# Mutational analysis of a nanobody against a Frankia ketosteroid isomerase-like protein

The target is a ketosteroid isomerase-like protein from Frankia.

Target sequence: MTIAPDAVAVVRAFTTALGAGDVGTCLGLLAEDIVFAEAASLPFGGEWVGKSGFVALLKAVGRDYDVRLEPPTVDAAGDAVLVRVFGTFTSRRTGRSMPMKVLDLYRLRDGLVVRVDVYYQDCLALRELGGHPSDGAAEAATR

Starting nanobody, numbered sequentially along the chain: EVQLVESGGGLVQAGGSLRLSCVASGIISIFSELAWYRQPPGNERDWVATIFFNLTSYADSVKGRFTVSRDNAKNTLYLQMNSLEPEDTATYYCWDKDRDIWGQGTLVTVSS

This is the structural model for those sequences.
Amino acid sequence: MTIAPDAVAVVRAFTTALGAGDVGTCLGLLAEDIVFAEAASLPFGGEWVGKSGFVALLKAVGRDYDVRLEPPTVDAAGDAVLVRVFGTFTSRRTGRSMPMKVLDLYRLRDGLVVRVDVYYQDCLALRELGGHPSDGAAEAATR
Amino acid sequence: EVQLVESGGGLVQAGGSLRLSCVASGIISIFSELAWYRQPPGNERDWVATIFFNLTSYADSVKGRFTVSRDNAKNTLYLQMNSLEPEDTATYYCWDKDRDIWGQGTLVTVSS
């Protein structure tokens, strides 16, 4: 099974735009029914649906972290596109930082990104960096 | 502890332009939701513009005249103000929404 050559180019365009903070370009590369699946144990875990879901995900990440991303590598992986991400997460609460390796698995439909599954090397360390759920006032405040 | 410091305010004639800066002393990234507010003399603080990544929104009174932008490498938020009117006279504040912190403000006076 082969992936269309332009799929890697689309994902590279998406990751380049994201690293540059160009959310408008990112949105244009996403299908309307895009799903971002984030690791459930993280404060921003779960499935984020649609273009508005993508923006909401970015805001959810920003509540606990500042993130600086290095340019990723983008490669075909069977019928999907694999992105190897290296980033530095900084806790907004404490100012402490840690590096994190992340794998993103992209699936496309009709030249648009339709699903991204995100895998963190160390979810527990990242969760701890983001602070105690005593700031879980954010979870409690949803009531 | 993050601090926000505005600069670039001053006296300008109507029709003129001015660029405000807001420099963060700590980590501000594209994941920060940042805003400009202004407080006209004797009035309440009014929203002016918001930026998150490159998504921007503006109060109707400033659309087409003001532009918010950011420089992530410098941890700096900008407000470019063009076609200034006397009604734009105010102290301008930057705000980090997630931390709920404000700068000290910078005064802009637009003379007729």
């Amino acid at each position: 099974m082969t992936i269309a050559p332009d799929a890697v180019a689309v994902v590279r365009a998406f990751t380049t735009a994201l690293g540059a903070g160009d959310v408008g370009t990112c949105l244009g590369l996403l299908a309307e029914d895009i799903v971002f699946a984030e690791a459930a144990s993280l404060p921003f875990g779960g499935e984020w649906v649609g273009k508005s879901g993508f923006v909401a995900l970015l805001k959810a990440v920003g509540r606990d972290y500042d993130v600086r991303l290095e340019p990723p590598t983008v490669d075909a992986a069977g019928d999907a596109v694999l992105v190897r991400v290296f980033g530095t997460f900084t806790s907004r609460r404490t100012g402490r930082s840690m590096p994190m390796k992340v794998l993103d698995l992209y699936r496309l439909r009709d030249g648009l990104v339709v699903r991204v599954d995100v895998y963190y090397q160390d979810c527990l360390a990242l969760r701890e960096l983001g602070g105690h759920p005593s700031d879980g006032a954010a979870e409690a405040a949803t009531r | 502890e993050v601090q926000l410091v505005e600069s670039g305010g001053g006296l300008v004639q109507a029709g003129g332009s001015l660029r405000l800066s807001c420099v963060a002393s700590g980590i501000i990234s594209i994941f920060s939701e940042l805003a400009w507010y202004r407080q006209p003399p004797g009035n309440e603080r009014d929203w002016v513009a918001t930026i998150f990544f490159n998504l921007t929104s503006y109060a109707d009174s400033v659309k087409g005249r003001f532009t918010v932008s950011r420089d992530n490498a410098k941890n700096t938020l900008y407000l470019q103000m063009n076609s200034l009117e006397p009604e734009d006279t105010a102290t301008y504040y930057c705000w980090d929404k997630d931390r709920d912190i404000w700068g000290q403000g910078t005064l802009v006076t637009v003379s007729s």

All structures and binding changes described here are computed rather than measured.

## Step 1: F31W

Binder Phe31, in CDR1, rests against target Leu58, Val61, Gly62 and Val67. After F31W, the predicted interface is more stable. Trp31 keeps these contacts, reaches target Asp66 and hydrogen-bonds to the Val67 backbone, while its own backbone bonds to target Arg92. The larger ring and its NH donor probably outweigh a lost contact between binder Phe52 and target Val55. This variant becomes the working design.

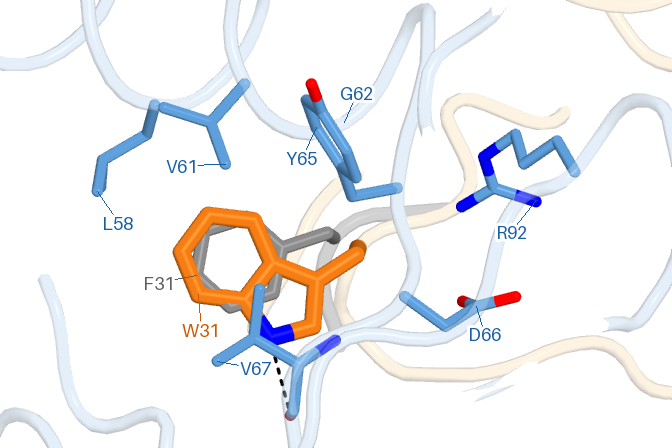
F31W near target Leu58, Val61, Val67 and Arg92, with the old side chain gray, the new one orange and target residues blue. In every panel, a dashed line is a polar contact in that particular model; some don't hold up in repeat predictions, and the text doesn't count them.

## Step 2: D98E

Binder Asp98, in CDR3, contacts target Arg63. With D98E, the complex is expected to be about as stable as before. Glu98 also reaches target Arg92, but binder Glu33 loses its packing against target Lys59. Extending the same charge apparently brings no net gain, and Asp98 stays.

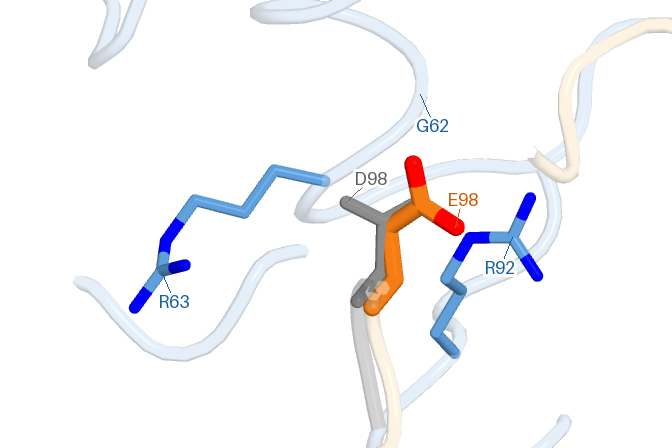
D98E with target Gly62, Arg63 and Arg92.

## Step 3: L55S

Binder Leu55, in CDR2, lies against target Val23 and Val55. If the binder undergoes L55S, the complex is predicted to form less readily. Ser55 only grazes Val23, and binder Asn54 trades its hydrogen bond to target Asp22 for packing against Gly21. Serine is probably too small and polar to cover the valines, and Leu55 is kept.

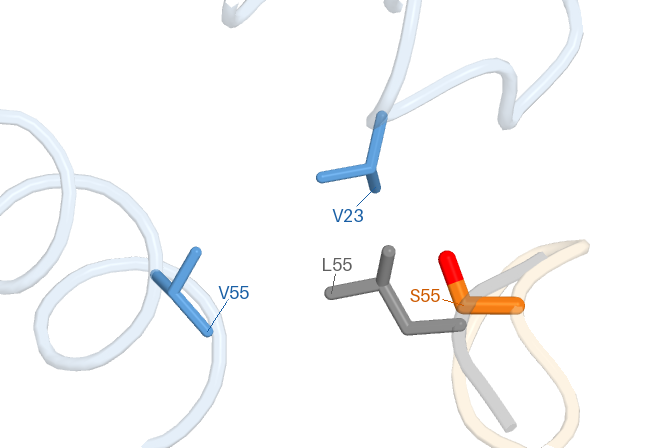
L55S with target Val23 and Val55.

## Step 4: F52D

Binder Phe52, in CDR2, sits against Leu58 and Lys59 on a target helix. With F52D, modelled binding deteriorates sharply versus the working design. The variant cannot be placed reliably, so its contacts are unknown. A carboxylate may be costly to bury beside Leu58, even with a lysine nearby. The mutation is dropped.

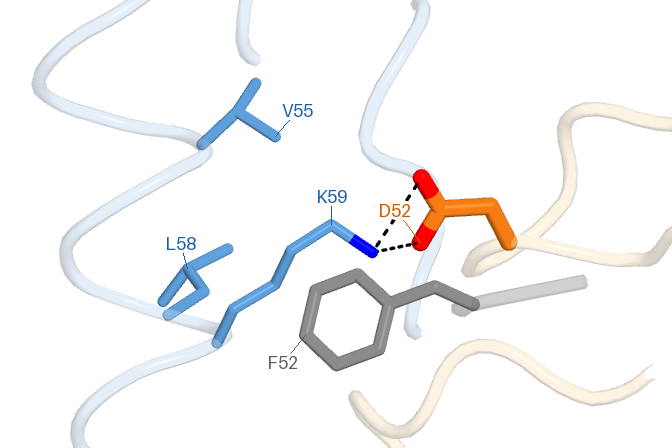
F52D with target Val55, Leu58 and Lys59.

## Step 5: N54L

Binder Asn54, in CDR2, hydrogen-bonds to target Asp22 and the Val23 backbone, and pairs backbone to backbone with Gly21. For N54L, the model expects binding to fall. Leu54 keeps the backbone pairing and touches Gly21 and Asp22, while binder Leu55 loses target Val55. The likely cause is that leucine cannot make side-chain hydrogen bonds. Asn54 remains.

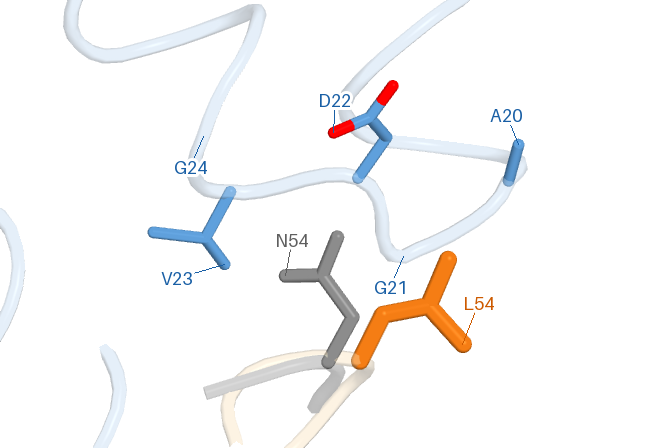
N54L with target Gly21, Asp22 and Val23.

## Step 6: I27Y

Binder Ile27, in CDR1, makes only marginal contact with target Asp66. In the I27Y mutant, predicted binding is essentially preserved. Tyr27 lies against target Arg68 instead, a contact that seems to add little, and the working design is unchanged.

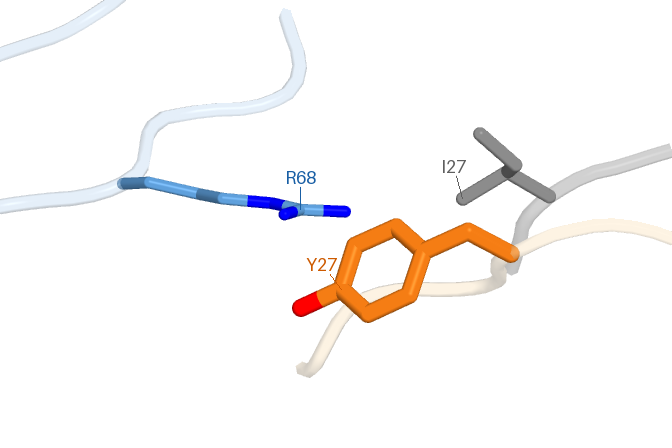
I27Y with target Arg68.

## Step 7: F52M

This mutation replaces binder Phe52, which contacts target Leu58 and Lys59, with methionine. The modelled interface after F52M is far less stable. No dependable binding arrangement emerges, so contacts cannot explain the loss. Nonpolar character alone may be insufficient without the rigid ring, and Phe52 is retained.

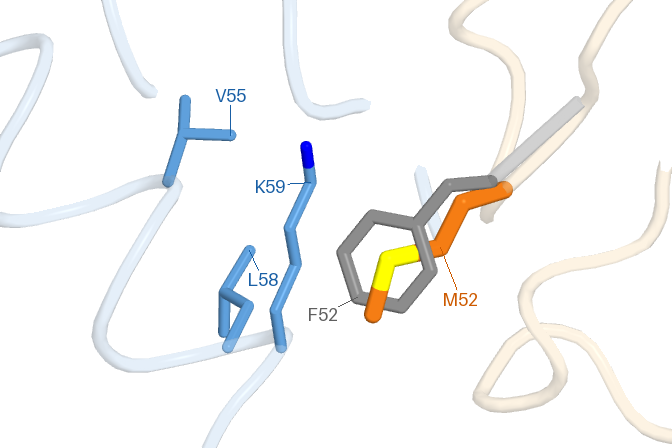
F52M with target Val55, Leu58 and Lys59.

## Step 8: F53Y

Binder Phe53, in CDR2, nestles against target Gly21, Val23 and Leu58. Assuming the binder acquires F53Y, the complex is predicted to be much less stable. Its geometry is too uncertain to assign contacts. Tyrosine adds only a hydroxyl, which suggests that this nonpolar site lacks room or a partner for it. Phe53 stays.

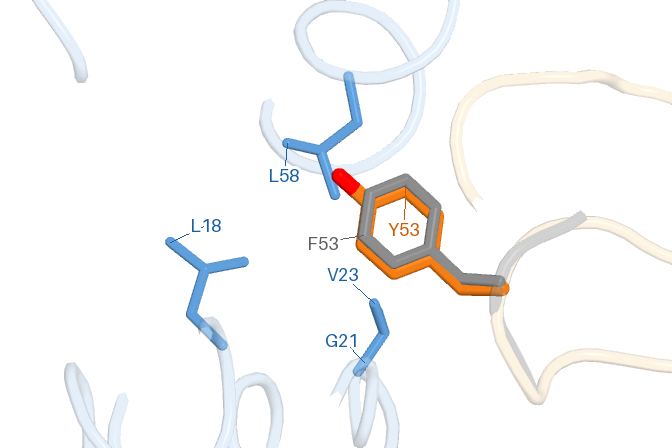
F53Y with target Leu18, Gly21, Val23 and Leu58.

## Step 9: L55Y

Binder Leu55, which touches target Val23 and Val55, is changed to tyrosine. With L55Y, the complex is expected to form less readily. Tyr55 makes no consistent contact with the target, although binder Asn54 gains packing against target Gly21. Taken with L55S, this suggests that the valines suit a medium-sized aliphatic partner. The mutation is set aside.

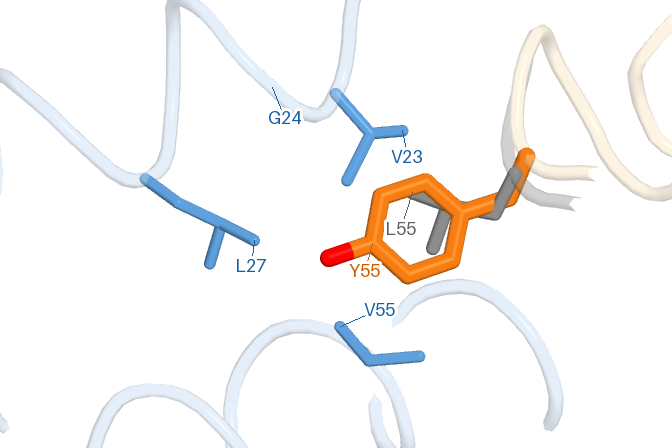
L55Y with target Val23, Gly24, Leu27 and Val55.

## Step 10: I30P

Binder Ile30, in CDR1, just brushes target Gly21. With I30P, computed binding holds roughly steady. Pro30 has no persistent target contact, binder Phe52 regains target Val55, and binder Trp31 loses its backbone bond to target Arg92. These shifts may be minor or may cancel, and the proline is not adopted.

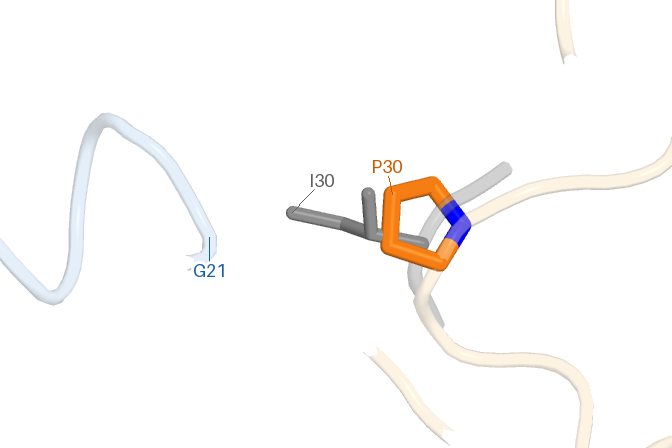
I30P with target Gly21.

## Step 11: D98N

Binder Asp98, lying against target Arg63, is replaced by its neutral amide. For D98N, the model expects binding to rise. Asn98 hydrogen-bonds to the backbone of target Gly62 and contacts Arg92, which loses its bond to the binder's Trp31 backbone. Unlike aspartate or glutamate, asparagine can donate a side-chain hydrogen bond to a backbone carbonyl, which plausibly explains the gain. D98N joins F31W in the working design.

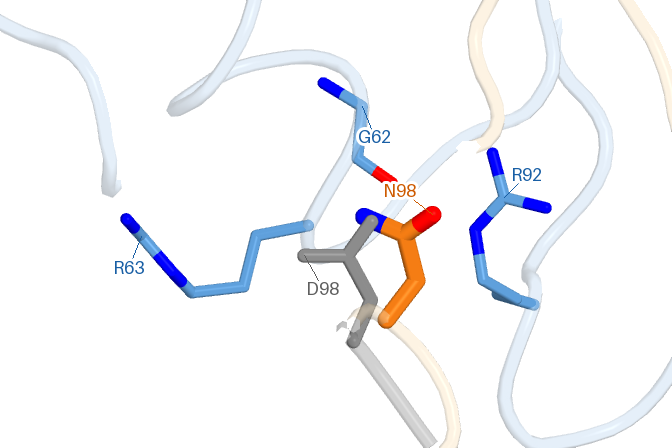
D98N with target Gly62, Arg63 and Arg92.

## Step 12: S29T

Binder Ser29, in CDR1, hydrogen-bonds to target Asp66. In the S29T mutant, predicted binding is about the same. Thr29 keeps the bond and adds packing against Asp66, so the extra methyl appears tolerated but of little value. Ser29 is kept.

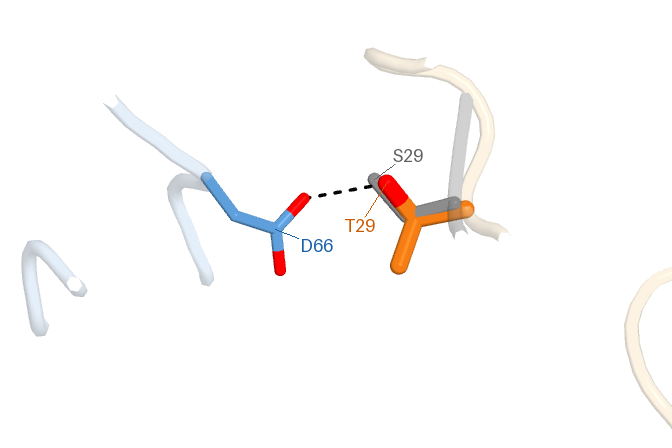
S29T with target Asp66.

## Step 13: I30Y

In the working design, binder Ile30 only skims target Leu18 and Gly21. The predicted interface after I30Y is more stable. Tyr30 lies against target Ala20 and Gly21 and hydrogen-bonds to the Ala20 backbone. Binder Trp31 recovers its backbone bond to target Arg92, binder Asn54 gains a bond to the target's Gly24 backbone, and binder Arg99 loses its packing against Arg92. Small target residues probably leave the main chain accessible to a flat ring bearing a hydroxyl. I30Y is carried forward.

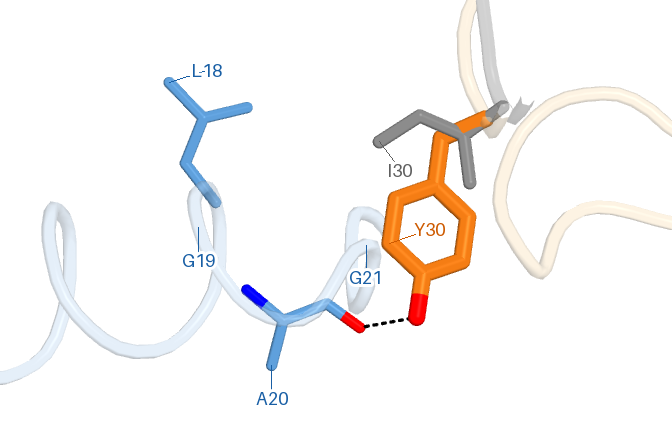
I30Y with target Leu18, Gly19, Ala20 and Gly21.

## Step 14: F52L

Leucine replaces binder Phe52, which still rests on target Leu58 and Lys59. Once the binder acquires F52L, the complex is expected to be less stable. Leu52 keeps Lys59 but loses Leu58, probably because it is too small to span both. The working design keeps Phe52.

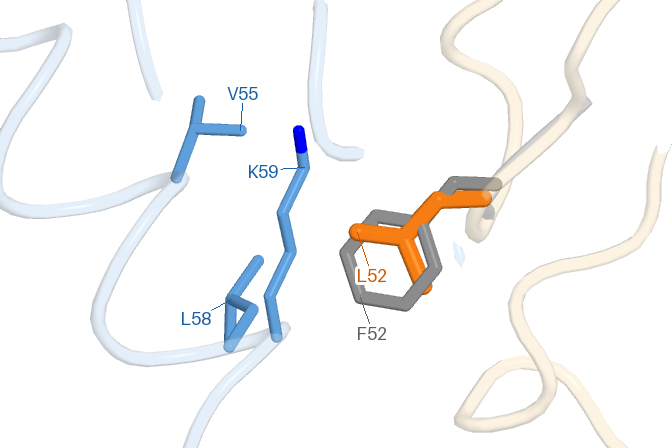
F52L with target Val55, Leu58 and Lys59.

## Step 15: F52N

Asparagine takes the place of binder Phe52 and its ring against target Leu58 and Lys59. If the binder undergoes F52N, the complex is predicted to form far less readily. The model finds no trustworthy placement from which to read contacts. Since the neutral amide fares poorly, as aspartate does, loss of the ring is a likelier cause than charge. The mutation is dropped.

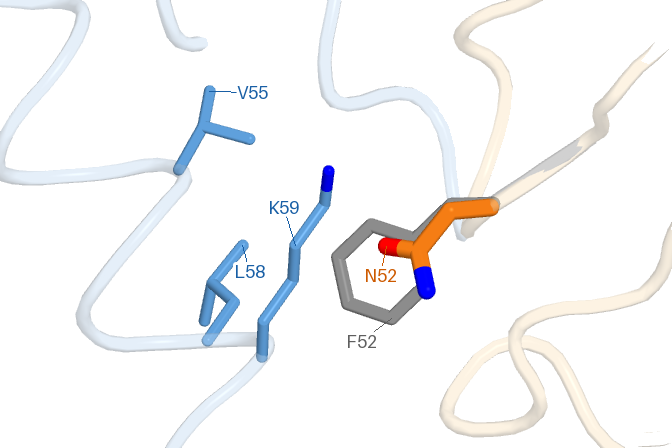
F52N laid onto the working design's pose, with target Val55, Leu58 and Lys59.

## Final design

The best design carries I30Y+F31W+D98N. It is predicted to bind far better than the starting nanobody, and its interface is modelled with confidence.

Final sequence: EVQLVESGGGLVQAGGSLRLSCVASGIISYWSELAWYRQPPGNERDWVATIFFNLTSYADSVKGRFTVSRDNAKNTLYLQMNSLEPEDTATYYCWDKNRDIWGQGTLVTVSS

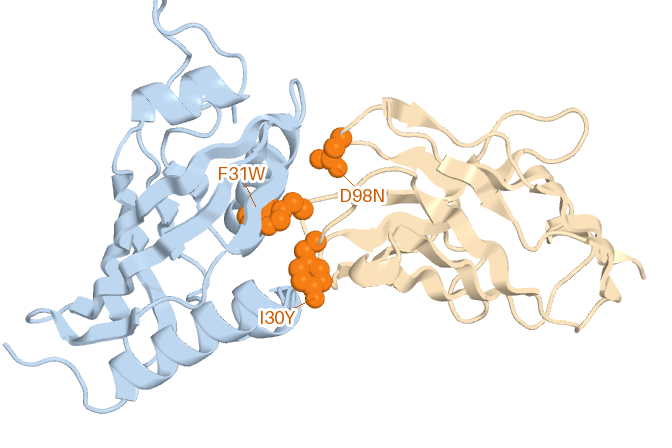
The final complex, with the target pale blue, the binder pale orange and the side chains of I30Y+F31W+D98N as orange spheres.

## What the target wants from a binder

The predictions favor a nonpolar CDR2 core of Phe52, Phe53 and Leu55 over target Val23, Val55 and Leu58, with binder Asn54 hydrogen-bonding along the target from Gly21 to Gly24. Around this core, they favor side chains that combine packing with hydrogen bonds to the target backbone: binder Tyr30 at target Ala20, Trp31 at Val67, and a neutral Asn98 at Gly62. Binder Glu33 forms a salt bridge with target Lys59, although no mutation tests its value. Binder position 29 accepts serine or threonine opposite target Asp66, and position 27 accepts isoleucine or tyrosine.

The predictions argue against replacing the ring at binder position 52, where leucine is harmful and aspartate, asparagine and methionine are much more so. They also disfavor a hydroxyl on the ring at 53, leucine in place of the amide at 54, and either a small polar or a bulky aromatic side chain at 55.